Biochemist: Which surface of the target does this nanobody cover?

Structural biologist: The target is a DUF1033 domain-containing protein from Staphylococcaceae. The nanobody covers an aromatic patch flanked by charged residues, and a neighbouring stretch of cysteines, leucines and acidic side chains. All structures and binding effects here are computed estimates, untested by experiment.

Biochemist: The target sequence is: MYKIVTIRTDYEGWWLFDGWKDNIIKEIECHDYDEMVKQYQNLLEKYQTKFTNEVIGKHNIHAFYNNCDLSYCEDCEEDLQIFYSILILNDNSIYTPLPN

The starting nanobody is: QVQLVESGGALVQPGGSLRLSCAASGFTISRSNTRWYRQAPGKEREWVAGILYSGGATSYEDSVEGRFTISRDDARNTVYLQMNSLKPEDTAVYYCAANVLSGGRYFYLYWGQGTQVTVSS

The two are predicted to dock like this:
């Protein structure tokens, strides 16, 4: 079973520190591979129109941000850049959407 | 103003080691998340490693984990990438990048110019 998850962090979502699933803000369950591909493409296109910046990293994970999307850091007493990253899970494991 | 300058790239034989430096000016490196990326000829840029501003937690691309170590020296305002057990597939231009708050309102991702690493047998 495939899931498409969106995580909200103050770093790119592919860094995947312990407990990263606590940062999931949206999940889409997909019944099969073809549904997953369609839903993933649609979600990426939606984010590409909503955000001005896109970076791609580990596991071909896409992270999106706007330059003014901030989160306050109490420890450093400064605002931090918020990233929204779209990940694919296959049976709760990170899935790399390739080829390319 | 804000500048990142990489150095330490060289030609090295397989199995060798190199230490890359990313010197920051115009901002405090310990208040930014810093990343290393690399780009081989004809390939897309790929993320290699990252270090968090707070606590210095690190994360790595699978192919380099156990061989590369990212670290930070706050006194020198510099981030390092120690690369051990180098392989020909590590050949690339290596870039550092950091998120820097500008004008108190906007973050920008700033990149260095890159440093060439060549691993050749």
């Amino acid at each position: 079973m495939y899931k498409i998850v969106t995580i909200r962090t103050d770093y790119e979502g592919w860094w995947l520190f312990d407990g990263w699933k606590d940062n999931i803000i949206k999940e889409i369950e997909c019944h099969d591979y073809d549904e997953m591909v369609k839903q993933y493409q649609n979600l990426l296109e939606k984010y590409q129109t909503k955000f001005t910046n896109e970076v791609i990293g580990k596991h071909n994970i896409h992270a999106f941000y706007n330059n003014c999307d901030l989160s306050y850091c109490e420890d450093c007493e400064e605002d931090l850049q918020i990233f929204y990253s779209i990940l694919i899970l296959n049976d709760n494991s990170i899935y790399t959407p390739l080829p390319n | 103003q804000v500048q990142l300058v990489e150095s330490g790239g060289a030609l090295v034989q397989p199995g060798g080691s190199l230490r890359l430096s990313c010197a920051a000016s115009g901002f405090t490196i310990s208040r930014s998340n810093t990343r290393w990326y690399r780009q081989a000829p004809g390939k897309e840029r790929e993320w290699v490693a990252g270090i968090l501003y707070s606590g210095g937690a690190t994360s790595y691309e699978d192919s380099v984990e156990g061989r590369f170590t990212i670290s930070r020296d706050d006194a020198r305002n510099t981030v390092y990438l120690q690369m051990n057990s180098l392989k020909p597939e590590d050949t690339a231009v290596y870039y550092c990048a950091a998120n820097v708050l500008s004008g108190g309102r906007y973050f920008y991702l700033y990149w260095g110019q890159g440093t060439q690493v060549t691993v050749s047998s």

Numbering runs sequentially along each chain, with no antibody scheme. Each mutant is compared with the baseline, the best design so far.

The binder's Arg35, in CDR1, forms a salt bridge with target Glu12 and lies against Trp15, while its Thr58, in CDR2, grazes target Phe17. Would R35L with T58Y leave binding unaffected?

Structural biologist: No, predicted binding drops sharply, and no reliable pose emerges. Leucine cannot keep the salt bridge, a plausible cause, but the two swaps aren't separated here.

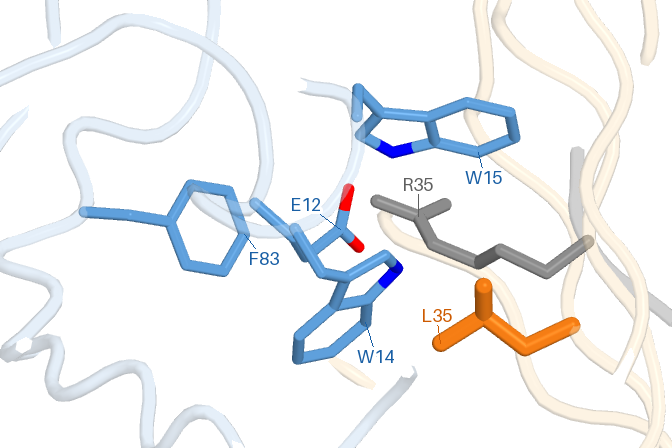
R35L is shown with the old side chain gray, the new one orange, and target Glu12, Trp14, Trp15 and Phe83 blue. In every panel, a dashed line is a polar contact in that particular model; the text goes by what most predictions agree on, which may be fewer bonds.

Biochemist: After R35H alone, replacing that same partner of target Glu12 and Trp15, does binding go down?

Structural biologist: Yes, it is predicted to fall steeply, again without a dependable pose. Histidine is shorter and mostly neutral, so it probably cannot pair with the glutamate as arginine does.

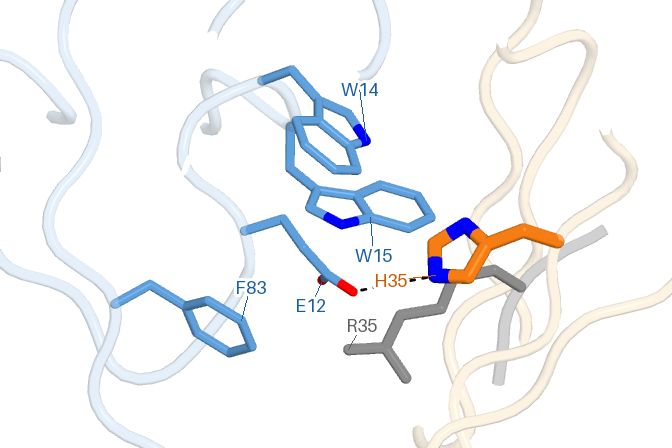
R35H is shown beside target Glu12, Trp14, Trp15 and Phe83.

Biochemist: What happens when the binder carries S59I in CDR2?

Structural biologist: Ser59 hydrogen-bonds to the backbone of target Trp15 and nestles against that residue and Phe17. Modelled binding deteriorates greatly, and the pose becomes uncertain. Isoleucine lacks the hydroxyl and probably crowds the aromatic patch.

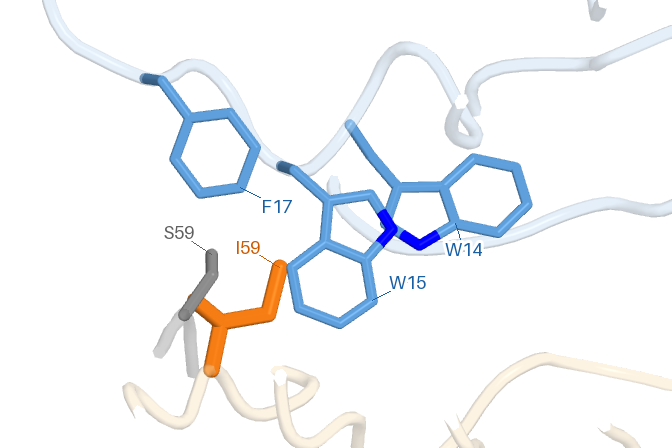
S59I is shown beside target Trp14, Trp15 and Phe17.

Biochemist: Arg31, in CDR1, forms a salt bridge with target Glu78. Is it true that R31N would leave binding unaffected?

Structural biologist: Yes, predicted binding is essentially unchanged, so the baseline stays. Asn31 touches and hydrogen-bonds to the same glutamate, which may compensate for the lost charge. Binder Arg35 also loses its packing against target Glu12.

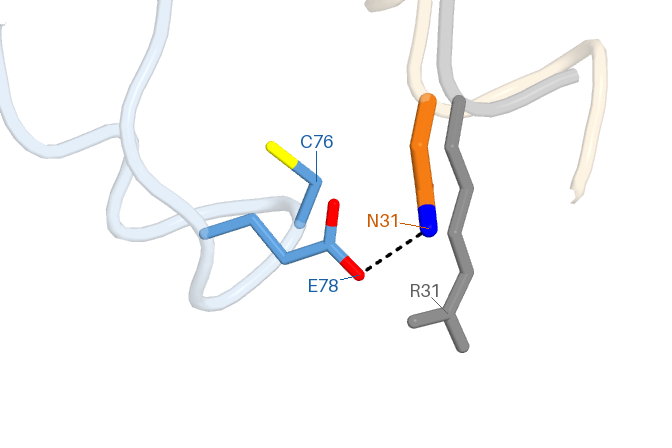
R31N is shown beside target Cys76 and Glu78.

Biochemist: Phe107, in CDR3, bonds through its backbone to target Asn67 and rests against Leu70, Asp79, Leu80 and Gln81. Does binding go down after F107Q?

Structural biologist: Yes, it is expected to weaken. Gln107 hydrogen-bonds to the target backbone at Asp79, Leu80 and Gln81, but the Asn67 bonds disappear. Among other shifts, binder Arg31 loses its salt bridge. The new polar contacts apparently don't make up for losing a hydrophobic side chain and the backbone pairing.

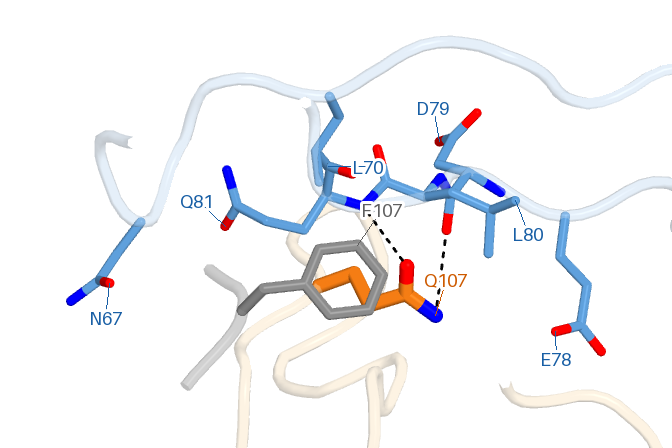
F107Q is shown beside target Asn67, Leu70, Asp79, Leu80 and Gln81.

Biochemist: What happens to binding with Y53S in CDR2?

Structural biologist: Tyr53 leans on target Cys76 and Leu80. Predicted binding improves, and this mutant becomes the baseline. Ser53 only brushes those residues and Glu78, suggesting that the ring is too bulky here. More contact need not mean a better fit.

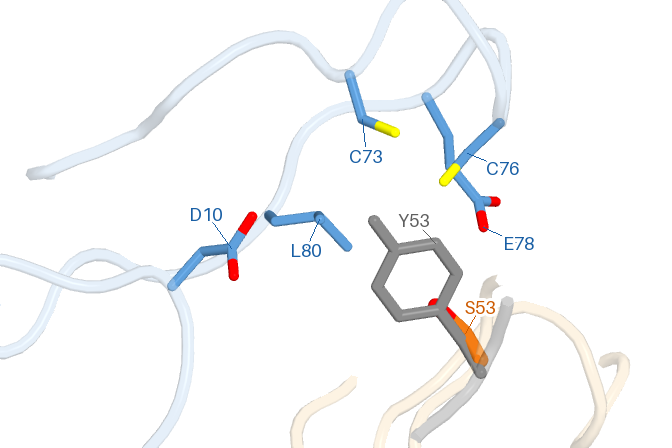
Y53S is shown beside target Cys76, Glu78 and Leu80.

Biochemist: In CDR3, Ser102 has no lasting target contact, while Phe107 sits against target Leu70, Asp79, Leu80 and Gln81. Would S102L with F107L leave binding unaffected?

Structural biologist: No, computed binding rises, and both swaps join the baseline. Leu107 keeps the backbone bonds to target Asn67 and the packing, except against Asp79. Leu102 finds no steady partner. A smaller hydrophobic residue may fit position 107 better, though this pair alone can't assign credit.

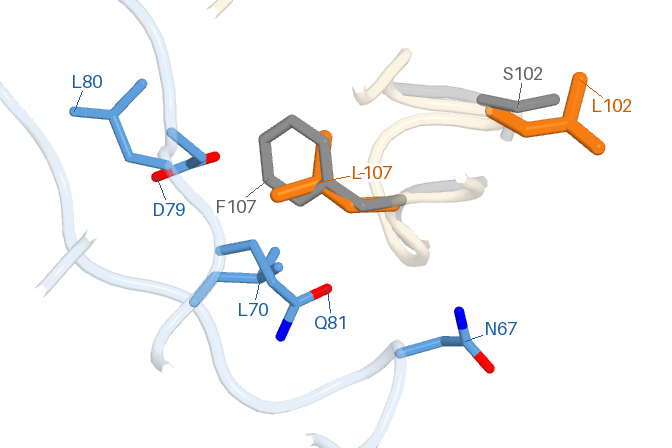
F107L and S102L are shown with target Asn67, Leu70, Leu80 and Gln81.

Biochemist: Ser54, in CDR2, skims target Cys73, Asp75 and Cys76. After S54V, does binding go down?

Structural biologist: No, it stays about level in the predictions, and the baseline keeps serine. Valine settles against target Asp75 and Cys76, but that extra contact seems to offer little.

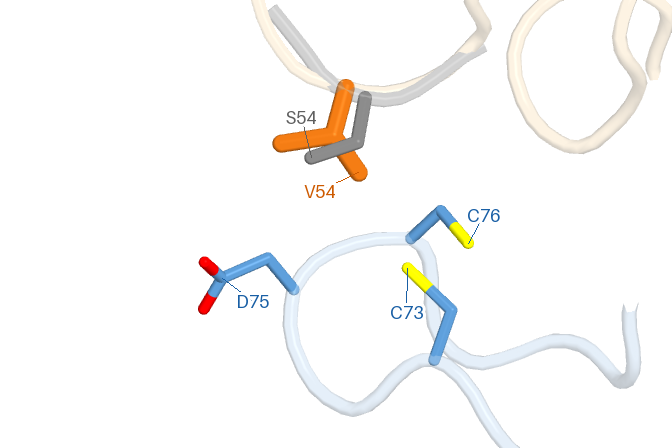
S54V is shown beside target Cys73, Asp75 and Cys76.

Biochemist: What does S59M do to binding?

Structural biologist: It replaces the serine tucked against target Trp15 and Phe17. Expected binding is far weaker, with no trustworthy pose. Methionine is more flexible than isoleucine, yet it too adds bulk and removes the hydroxyl, the likely shared problem.

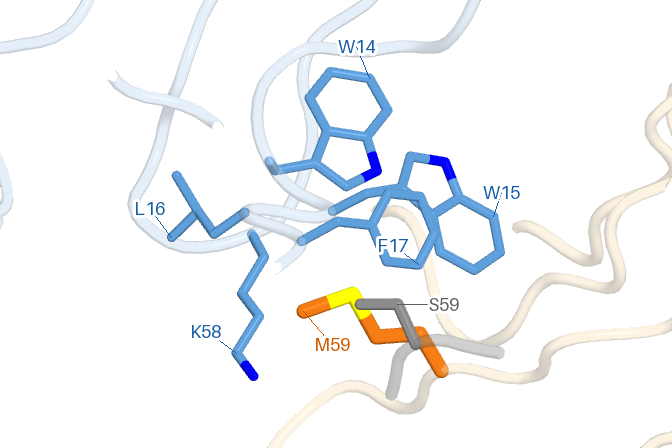
S59M is shown beside target Trp14, Trp15 and Phe17.

Biochemist: Ser54 has only light contact around target Cys73, and Gly103, in CDR3, has no steady partner. Would S54R with G103S leave binding unaffected?

Structural biologist: No, predicted binding rises, and both swaps enter the baseline. Arg54 forms a salt bridge with target Asp10 and lies against Cys73, while Ser103 makes no lasting contact. The charge pair is the likelier explanation, although the swaps aren't separated.

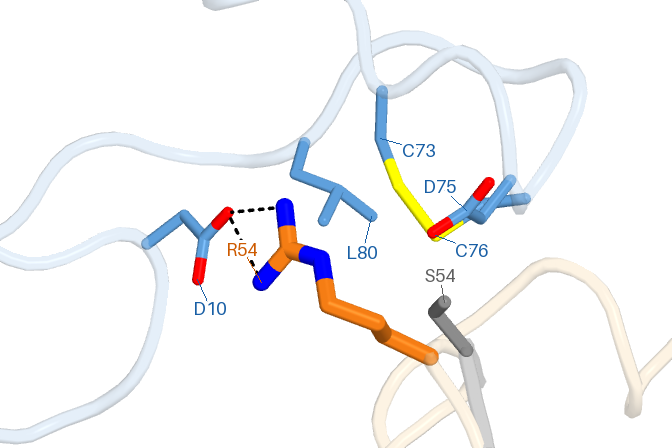
S54R is shown beside target Asp10, Cys73, Asp75 and Cys76.

Biochemist: Binder Ser53 now rests on target Cys76. Does binding go down when S53Y restores the tyrosine?

Structural biologist: Yes, modelled binding falls a long way. Tyr53 contacts target Cys73, Cys76 and Leu80, and binder Leu101 reaches target Asp79. However, binder Leu107 loses its bonds to target Asn67 and its contact with Leu80. Accommodating the ring seems to displace CDR3.

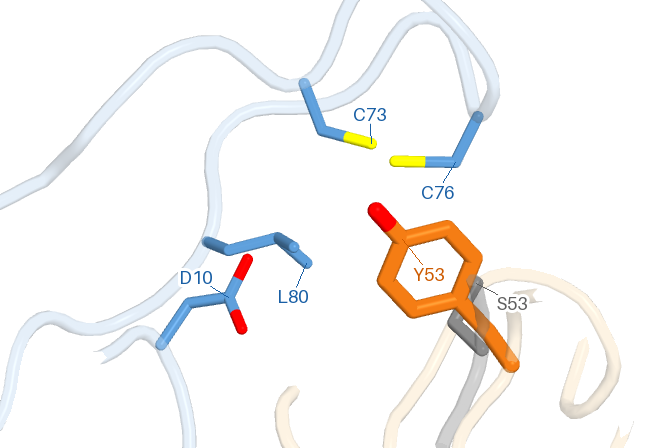
S53Y is shown beside target Cys73, Cys76 and Leu80.

Biochemist: What happens when the binder carries L107F?

Structural biologist: Leu107 bonds to target Asn67 and touches Leu70, Leu80 and Gln81. Predicted binding deteriorates. Phenylalanine keeps those contacts and adds Asp79, but binder Ser53 slips off target Cys76. This isolates a preference for leucine, perhaps because the ring disturbs the neighbouring fit.

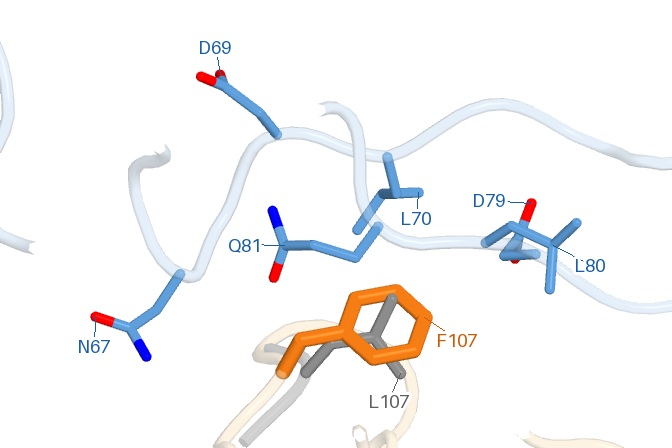
L107F is shown beside target Asn67, Leu70, Asp79 and Leu80.

Biochemist: Is it true that S53M, replacing the serine against target Cys76, would leave binding unaffected?

Structural biologist: No, computed binding drops heavily, and the binder can't be placed reliably. Together with the tyrosine results, that suggests position 53 has little room.

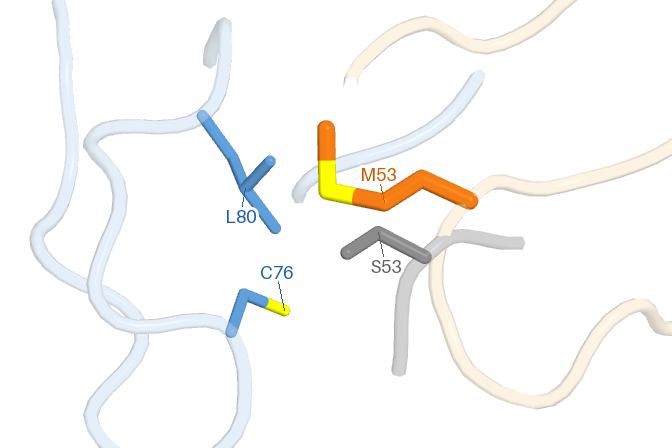
S53M is shown beside target Cys76 and Leu80.

Biochemist: Binder Arg35 pairs with target Glu12, and Leu52, in CDR2, lies against target Tyr11, Trp15 and Phe17. After R35K with L52N, does binding go down?

Structural biologist: Yes, the predicted loss is large, with no convincing pose. Lysine keeps the charge but lacks arginine's flat, hydrogen-bonding tip, while asparagine puts a polar group against aromatic rings. Either or both could be responsible.

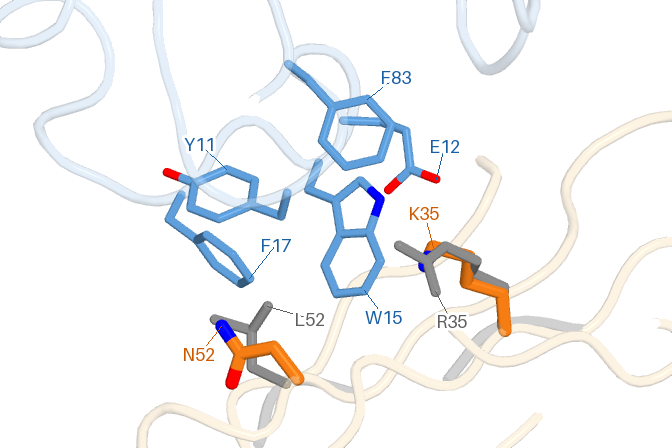
L52N and R35K are laid onto the baseline's pose beside target Tyr11, Glu12, Trp15 and Phe17.

Biochemist: What happens with S32A and L107F together?

Structural biologist: Ser32, in CDR1, has no steady target contact, and Leu107 sits against target Leu70, Leu80 and Gln81. Predicted binding deteriorates greatly. Phe107 again adds target Asp79, while the binder's Ser53 and Arg35 lose touch with target Cys76 and Trp15, respectively. The drop exceeds that of L107F alone, so S32A seems to contribute, but Ala32 has no direct contacts to explain why.

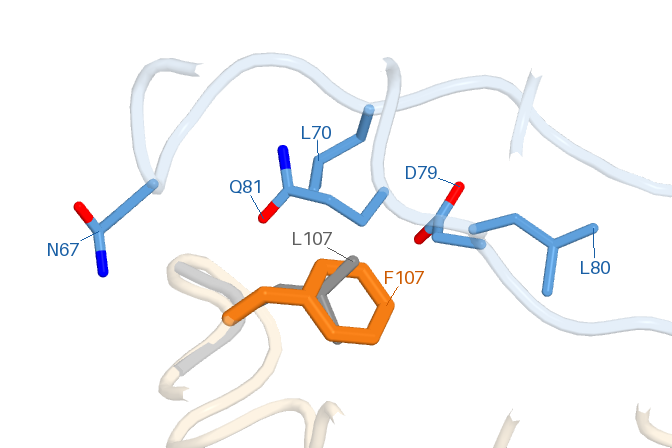
L107F is shown beside target Leu70, Asp79, Leu80 and Gln81.

Biochemist: In CDR2, Ala57 touches target Phe17, and Ser59 bonds to target Trp15. Would A57W with S59V leave binding unaffected?

Structural biologist: No, binding is expected to drop sharply, and the pose is unresolved. Both swaps add bulk at the aromatic patch. Valine also removes the hydroxyl, which might suffice, so tryptophan's share is unknown.

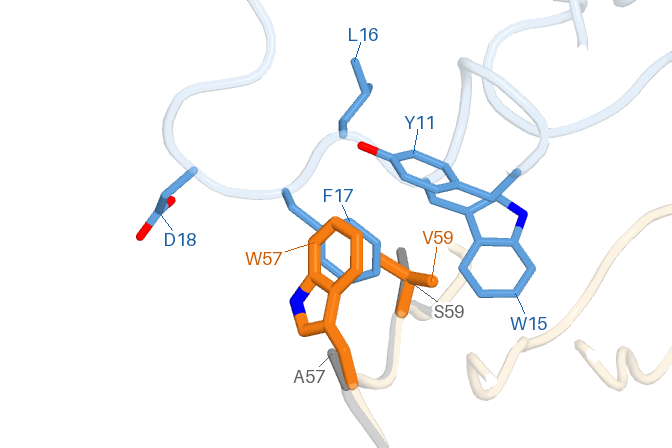
S59V and A57W are laid onto the baseline's pose beside target Tyr11, Trp15 and Phe17.

Biochemist: Binder Arg54 pairs with target Asp10 and touches Cys73. Does binding go down after R54N?

Structural biologist: Yes, modelled binding weakens. Asn54 keeps the cysteine contact but loses the salt bridge, and the binder's Arg35 and Ser53 come away from target Trp15 and Cys76. This supports a role for arginine's charge and reach.

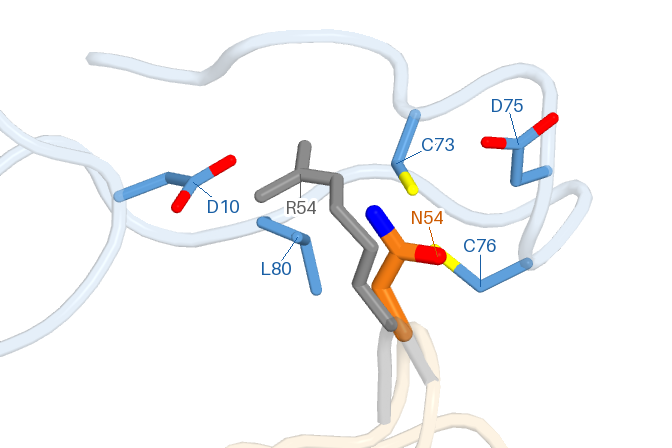
R54N is shown beside target Asp10, Cys73 and Cys76.

Biochemist: What happens when the binder carries R54Y and A57I?

Structural biologist: These replace the arginine paired with target Asp10 and the alanine against target Phe17. Predicted binding is far poorer, with no reliable pose. Lost charge, crowding or both could explain it.

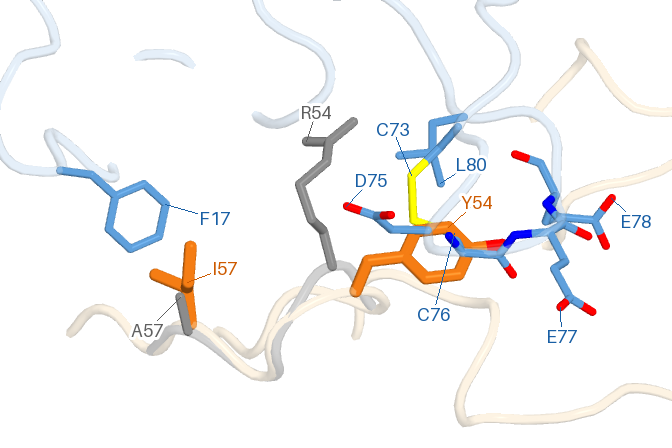
R54Y and A57I are laid onto the baseline's pose beside target Phe17, Cys73, Asp75 and Cys76.

Biochemist: Which design ranks highest overall?

Structural biologist: The one carrying Y53S, S54R, S102L, G103S and F107L. It is predicted to bind far better than the start, with a confidently modelled interface.

Its sequence is: QVQLVESGGALVQPGGSLRLSCAASGFTISRSNTRWYRQAPGKEREWVAGILSRGGATSYEDSVEGRFTISRDDARNTVYLQMNSLKPEDTAVYYCAANVLLSGRYLYLYWGQGTQVTVSS

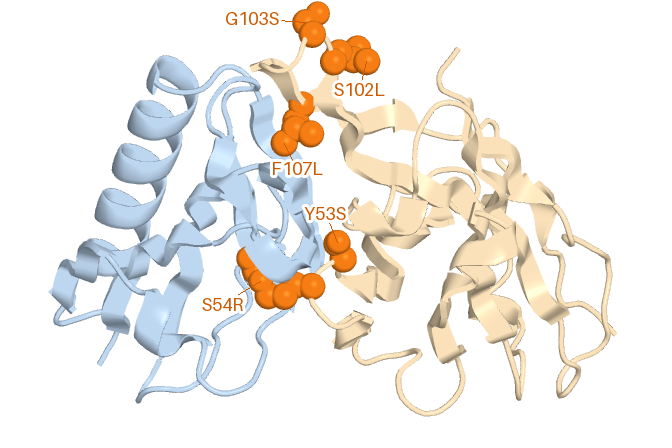
The final complex is shown with the target pale blue, the binder pale orange, and side chains that differ from the start as orange spheres.

Biochemist: So what does this target want from a binder?

Structural biologist: The predictions favor arginines at binder positions 35 and 54, reaching target Glu12 and Asp10. They favor serine at 59, bonding to the backbone of target Trp15, and a small residue such as serine at 53. At 107 they favor leucine, which fits against target Leu70 and Leu80 while its backbone pairs with Asn67. Position 31 accepts arginine or asparagine, and the swaps at 102 and 103 have no demonstrated benefit of their own.

Other modelled contacts complete the interface, though none is varied alone. The binder's Trp47, Leu52 and Ala57 cover the aromatic patch, its Asn33 bonds to the backbone of target Asp10, its Tyr60 and Asp62 hold target Lys58, and its Tyr106 and Tyr108 lie against target Asn67.

The predictions argue against replacing Arg35 or Arg54, putting glutamine or phenylalanine at 107, or adding bulk at 53 or 59.